# Fitting a helical minibinder to a MoaD/ThiS family protein

This site on a MoaD/ThiS family protein from Bacteroidota posed a mixed chemical problem. Aromatic and aliphatic side chains lay among acidic and basic ones, on a surface made mostly of strands and loops. A binder had to cover nonpolar groups without leaving the neighboring charges cut off from both water and a partner.

Target sequence: MKIHVYARLKDYFQPEFEVAGEHVRNTDELKALLLTLNDKAGEILSSCRFAVEEGFIDNEFKLNEYDTVVIIPPSSGG

Starting binder, 67 residues: QRRSELYREALRYFEKIRAKAAATGSEKAESELEFFADFFHAVLDEEDDEEALRFFRRLARSFLRRQ

Every structure and outcome described here was computed, and none was verified in the laboratory. Each variant was built from the best design so far, called the reference, and compared with it. All substitutions were in the binder, and target residues are marked as such.

## Helix 2 and its surroundings

The first variant combined F35Y and A42P in helix 2 with E51Q and R58H in helix 3, and was less likely to bind, by the model. Neither it nor the starting design could be placed reliably on the target, so contacts offered no explanation. Proline lacks the backbone NH that a helix uses for hydrogen bonding, which made A42P one plausible cause. The starting design remained the reference.

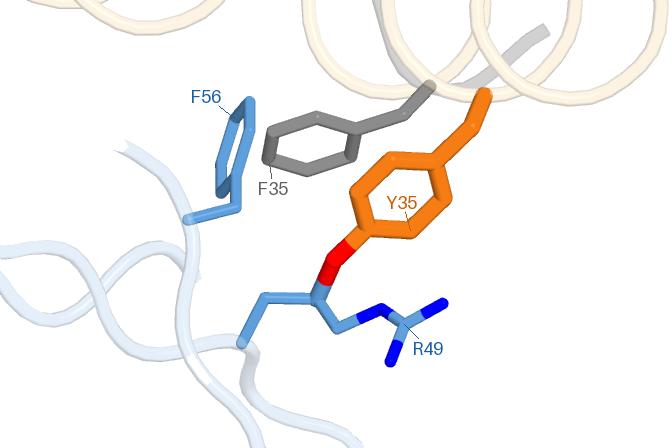
F35Y near target R49 and F56, with the old binder laid onto the new pose, the old side chain in gray, the new one in orange and target residues in blue. Dashes in these pictures mark polar contacts in a single prediction; some don't hold up in repeat predictions, and the text doesn't count them.

F35G, made alone, increased predicted affinity and became the reference. The binder now had a defined position, with G35 just grazing target R49 and F56. Nearby, binder E34 and D38 formed salt bridges with target R49, and binder F39 rested against target Y6, V70 and I72. Glycine usually destabilizes a helix, so the gain suggested that removing the ring let helix 2 approach closely enough to repay that cost.

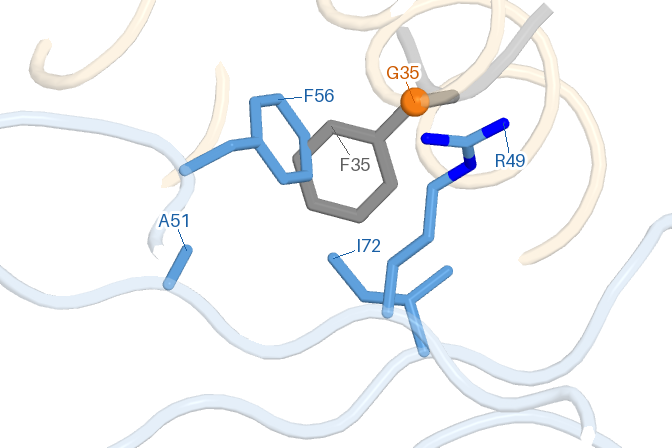
F35G beside target R49, A51, F56 and I72.

With G35R and F39P, predicted affinity decreased sharply. The variant had no reliable placement. Arginine put a long cation at a position facing target R49, while proline removed the ring that had covered target Y6, V70 and I72 and may have distorted the helix. Either could have been responsible.

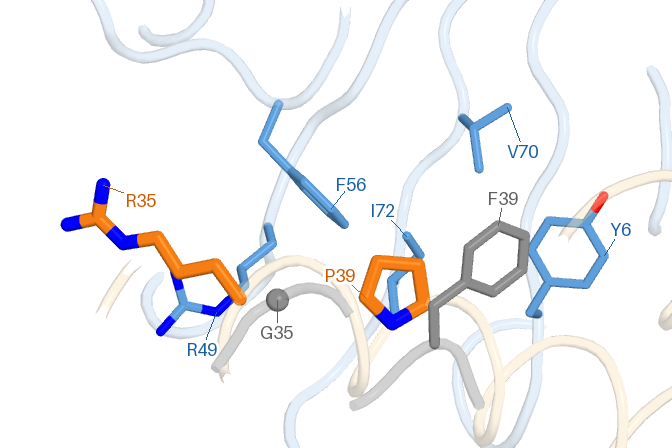
G35R and F39P laid onto the earlier design's pose, with target Y6, R49, F56, V70 and I72.

S31R, E32Q, D38Y and E47D together left predicted affinity about the same and were not kept. Binder residue 31 traded hydrogen bonds to target R49 for a salt bridge with target D58, and binder Q32 hydrogen-bonded to the backbone of target F56. Binder Y38 gave up the aspartate's links to target R49 and S75, instead lying against target R49, P73 and P74 and bonding to the backbone of target S47. Binder D47 only skimmed target A7 and K10. Elsewhere, binder D49 gained a salt bridge to target K10 while binder R58 lost one to target E53. Gains and losses apparently balanced.

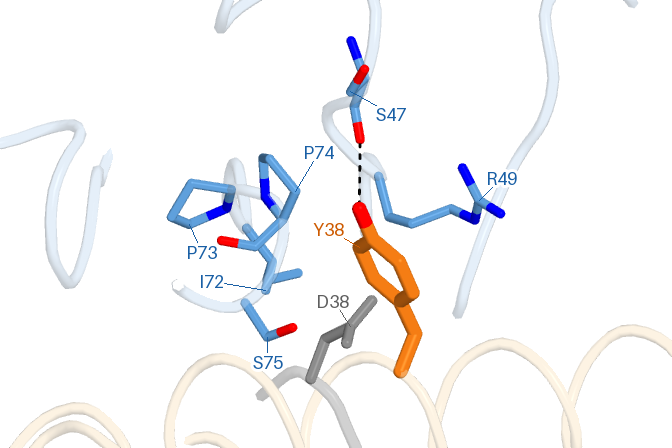
D38Y among target S47, R49, I72, P73, P74 and S75.

The variant carrying E34D and R66K was about as likely to bind as the reference, by the model, and was set aside. The shorter acid at binder position 34 lost the salt bridge with target R49, while binder K66 hydrogen-bonded to the backbone of target E54, a residue the arginine had scarcely reached. The two changes may have offset each other, or neither contact mattered much.

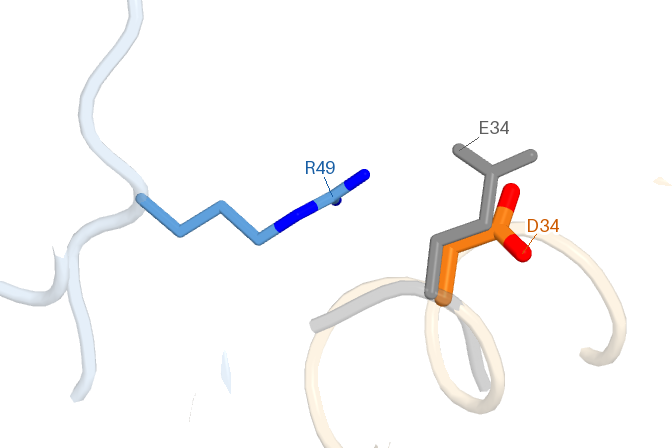
E34D next to target R49.

D38E, F39L, E46Q and L59F decreased predicted affinity. No dependable pose emerged, leaving only the old contacts to interpret. Binder D38 had engaged target R49, P74 and S75, binder F39 had covered the nonpolar patch, and binder E46 had lightly met target A7 and K10. Binder L59 had sat against target A51, E53 and G55. Reshaping several fitted side chains at once probably spoiled the match, even though their chemical character was largely preserved.

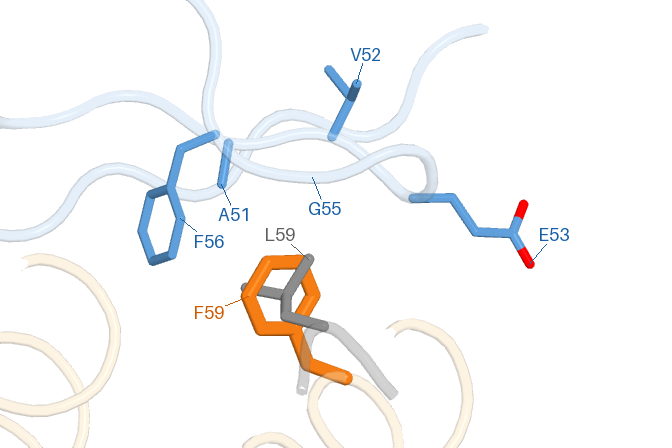
L59F with target A51, V52, E53, G55 and F56.

## Helix 2 opposite target R49 and F56

Pairing S31Q with G35I made the design less likely to bind, by the model. Binder I35 pressed against target R49 and F56, and binder F55 picked up contact with target A51, but binder Q31 lost the serine's hydrogen bonds to target R49. The added packing brought no net benefit, perhaps because of those lost bonds or because a branched side chain crowded the approach of the helix.

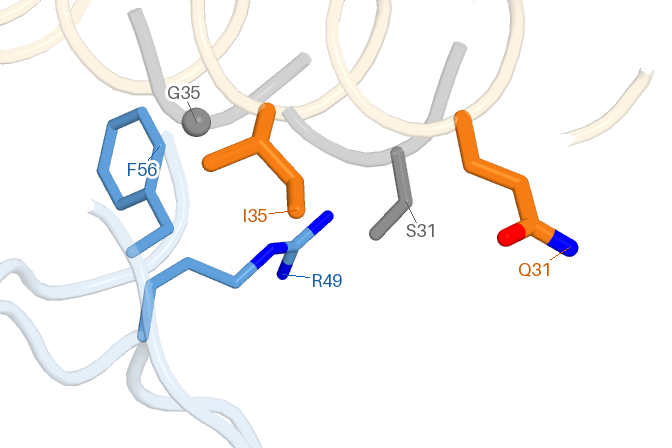
S31Q and G35I opposite target R49 and F56.

G35P, D38E, E47P and L59D produced a large decrease in predicted affinity. The binder's position became uncertain. Proline entered helix 2 where it passed target R49 and F56, and the acid that had bridged to target R49 grew longer. A carboxylate also replaced the leucine beside target E53, inviting repulsion. All were plausible liabilities, whereas binder E47 had held no lasting contact to lose.

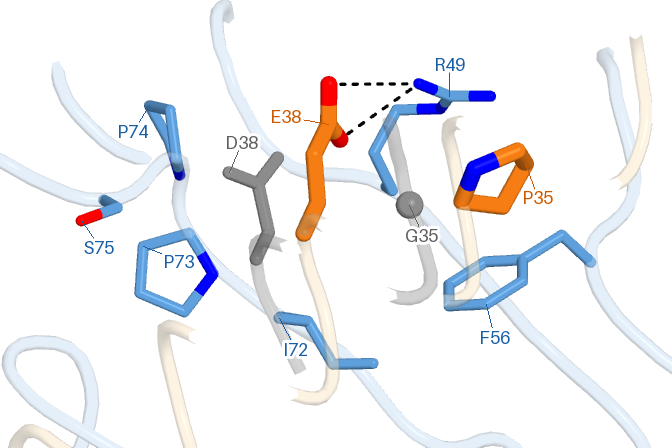
G35P and D38E with target R49, F56, I72, P73, P74 and S75.

After G35D and F36L, predicted affinity decreased. Binder D35 formed a salt bridge with target R49, and binder L36 lay against target F56 as the phenylalanine had. However, binder E34 lost its salt bridge to target R49, binder S31 lost its backbone hydrogen bond to the same residue, and binder H41 came away from target S75. The new ion pair seemed to displace existing interactions. The F35G design stayed the reference.

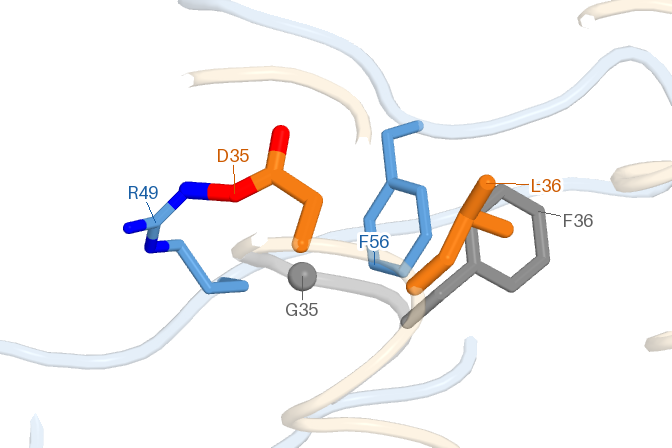
G35D and F36L facing target R49 and F56.

## Helix 3 and the target's strands

The variant with S31R and F55R was more likely to bind, by the model, and both substitutions were carried forward. Binder R55 preserved the phenylalanine's packing against target H4 and V70 and added a hydrogen bond to target H4. Arginine can serve such a partly polar surface with both its aliphatic stem and its charged tip. Binder R31 gave up the serine's hydrogen bonds and only brushed target R49, against which binder D38 now packed, and binder R58 lost its hold on target E53. The contacts pointed toward position 55 as the source of the gain, but no variant isolated it.

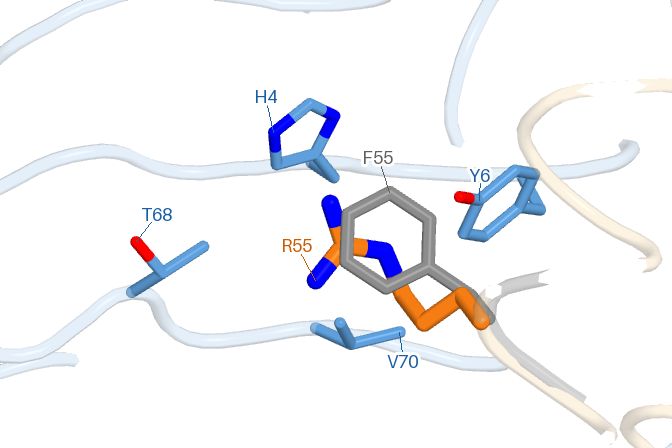
F55R beside target H4, Y6, T68 and V70.

L59I and S62N increased predicted affinity greatly, making this variant the reference. Packing at binder position 59 moved from target A51 and G55 to target E53, and the hydrogen bond from position 62 moved from the backbone of target E54 to that of target E53. Binder R58 regained its salt bridge with target E53, binder R66 settled against target E54, and binder F39 gained packing on target V70. Together, these modest changes in shape appeared to seat helix 3 better along the target's acidic loop.

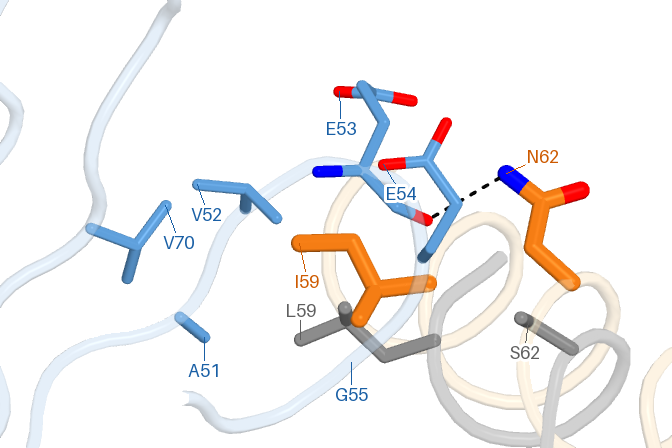
L59I and S62N along target A51, V52, E53, E54 and G55, with target V70 also shown.

E32L, H41F, I59M and F63L left the design far less likely to bind, by the model. It no longer adopted a trustworthy pose. Binder I59 had packed against target E53, whereas binder E32, H41 and F63 had made only glancing contact with target F56, S75 and E54, respectively. Flexible methionine may have fitted less well than isoleucine, and the new nonpolar groups on helix 2 may have lacked suitable partners, but the cause was unresolved.

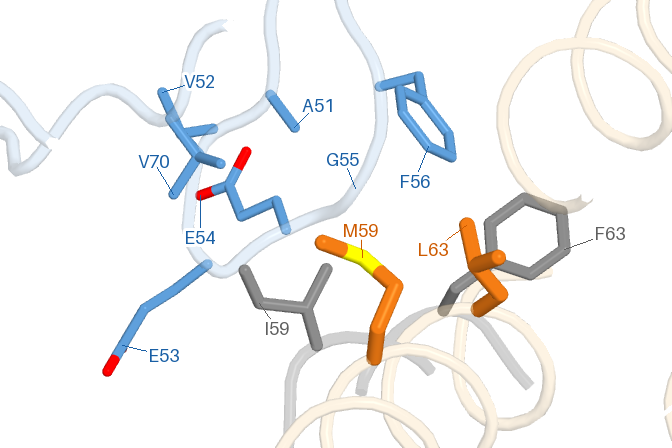
I59M and F63L near target A51, V52, E53, E54, G55, F56 and V70.

## The rim of the interface

Predicted affinity increased with E32D, E34A, H41D and E46D, and all four entered the reference. Binder D41 packed against target S75 and hydrogen-bonded to it, where histidine had made little contact. Binder D46 kept the salt bridge with target K10 but no longer lay against target Y6, and binder D32 stayed at the fringe of target F56. A close approach of like charges, between binder E51 and target E16, also disappeared. Binder A34 could not retain the salt bridge to target R49, which suggested that this bridge was dispensable here. The new hydrogen bond and the relieved repulsion were both possible sources of the gain.

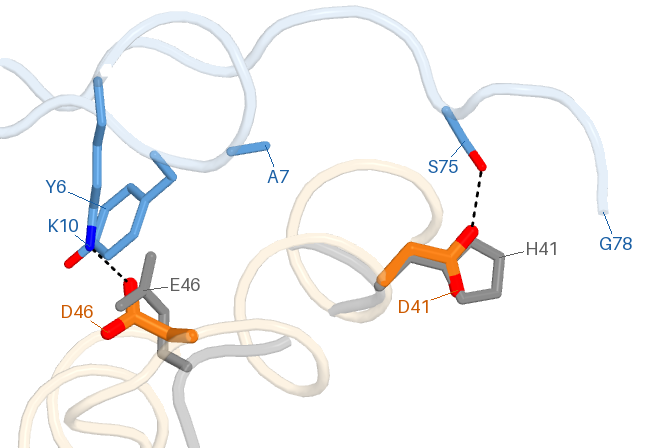
H41D and E46D with target Y6, A7, K10, S75 and G78.

A variant bearing R31H, E51S, F63M and R66Y was less likely to bind, by the model, and was dropped. Binder Y66 lost the arginine's packing against target E54, along with a positive charge near that acidic loop. Binder S51 lost faint contacts with target H4 and Y6. Binder H31 only skimmed target R49, F56 and I57, and position 63 remained in light contact with target E54 and G55. The loss at position 66 was the most evident explanation, though it was not tested separately.

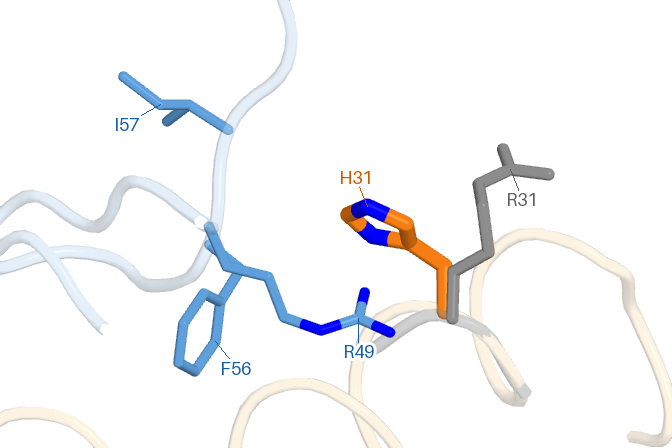
R31H near target R49, F56 and I57.

## The N terminus and helices 1 and 2

R2S and Y13N, both in helix 1, made no appreciable difference to predicted affinity and were not retained. Neither position had a persistent target contact before or after. Elsewhere, binder N62 gained packing against target E53 and binder D41 lost packing against target S75, with no evident net effect.

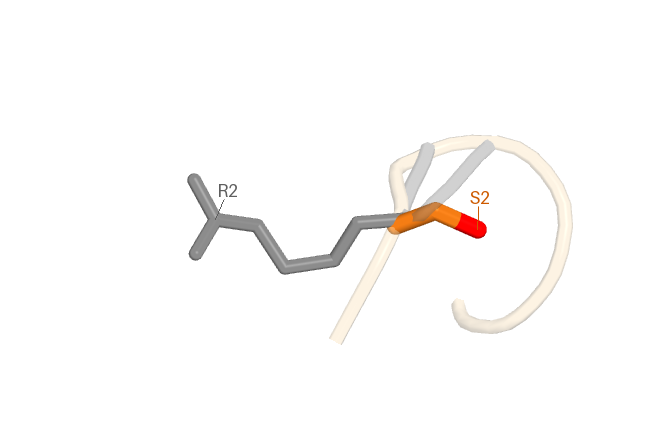
R2S, with no target residue close enough to be drawn.

With Q1M, the design was about equally likely to bind, by the model, and the reference stood. Neither side chain engaged the target consistently, as might be expected at a free chain end.

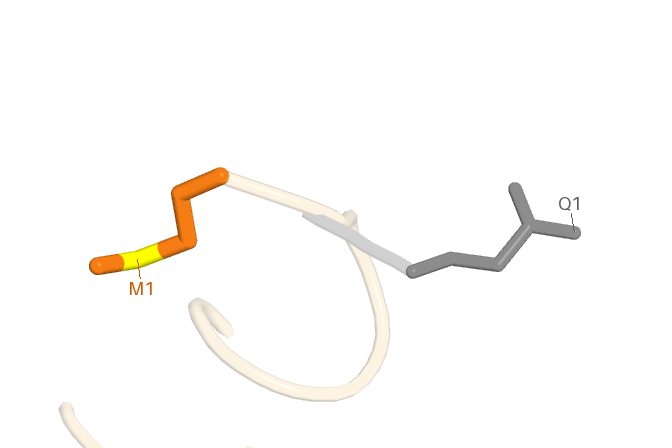
Q1M, with the old binder laid onto the new pose and no target residue near enough to show.

F40L left predicted affinity essentially unchanged and was not adopted. Although it directly followed binder F39, position 40 made no sustained target contact with either side chain. Consecutive helix residues point about 100 degrees apart, which probably explained how one could lie in the interface while its neighbor stayed out.

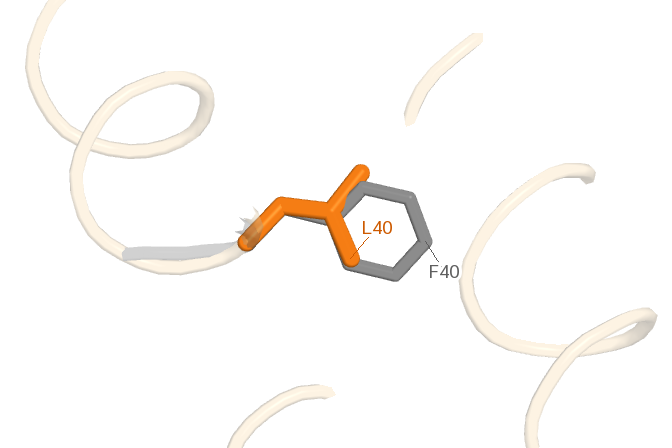
F40L in helix 2, with no target residue within drawing range.

## The interface as a whole

The best design was the reference established by E32D, E34A, H41D and E46D, which also carried F35G, S31R, F55R, L59I and S62N. It had a confidently modelled interface and was far more likely to bind than the starting design, by the model.

Final sequence: QRRSELYREALRYFEKIRAKAAATGSEKAERDLAGFADFFDAVLDDEDDEEALRRFRRIARNFLRRQ

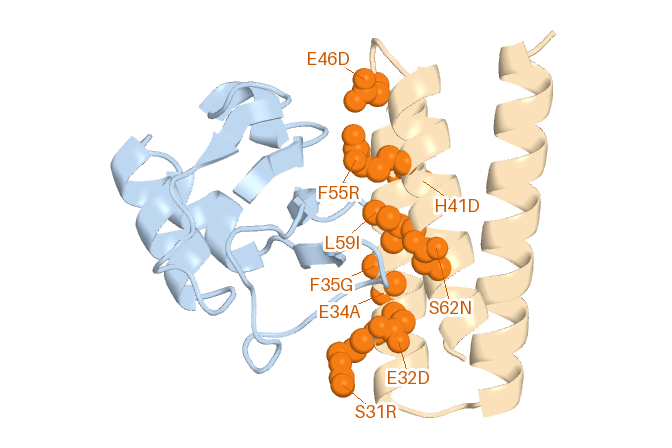
The whole final complex, with the target in pale blue, the binder in pale orange and side chains that differ from the start as orange spheres.

On helix 2, the predictions favored glycine at position 35, the only gain traced to a single substitution, with nonpolar side chains nearby. Binder F36 covered target F56, and binder F39 spanned target Y6, F56, V70 and I72. Short acids served the polar border, with binder D38 paired with target R49, binder D41 with target S75, and binder D46, in the following loop, with target K10.

On helix 3, the predictions favored a design with small A52 against target Y6, and with R55 both packing and hydrogen-bonding at target H4 and Y6. Target E53 was met by a salt bridge from binder R58, branched packing from binder I59 and a hydrogen bond to its backbone from binder N62, while binder R66 lay against target E54.

The predictions disfavored variants with proline inside helix 2, a larger residue at position 35, a replacement for F39, or phenylalanine, aspartate or methionine at position 59, although each of these substitutions came with others. An added salt bridge or packing contact did not ensure higher predicted affinity, especially around target R49, where new contacts often came at the expense of existing ones.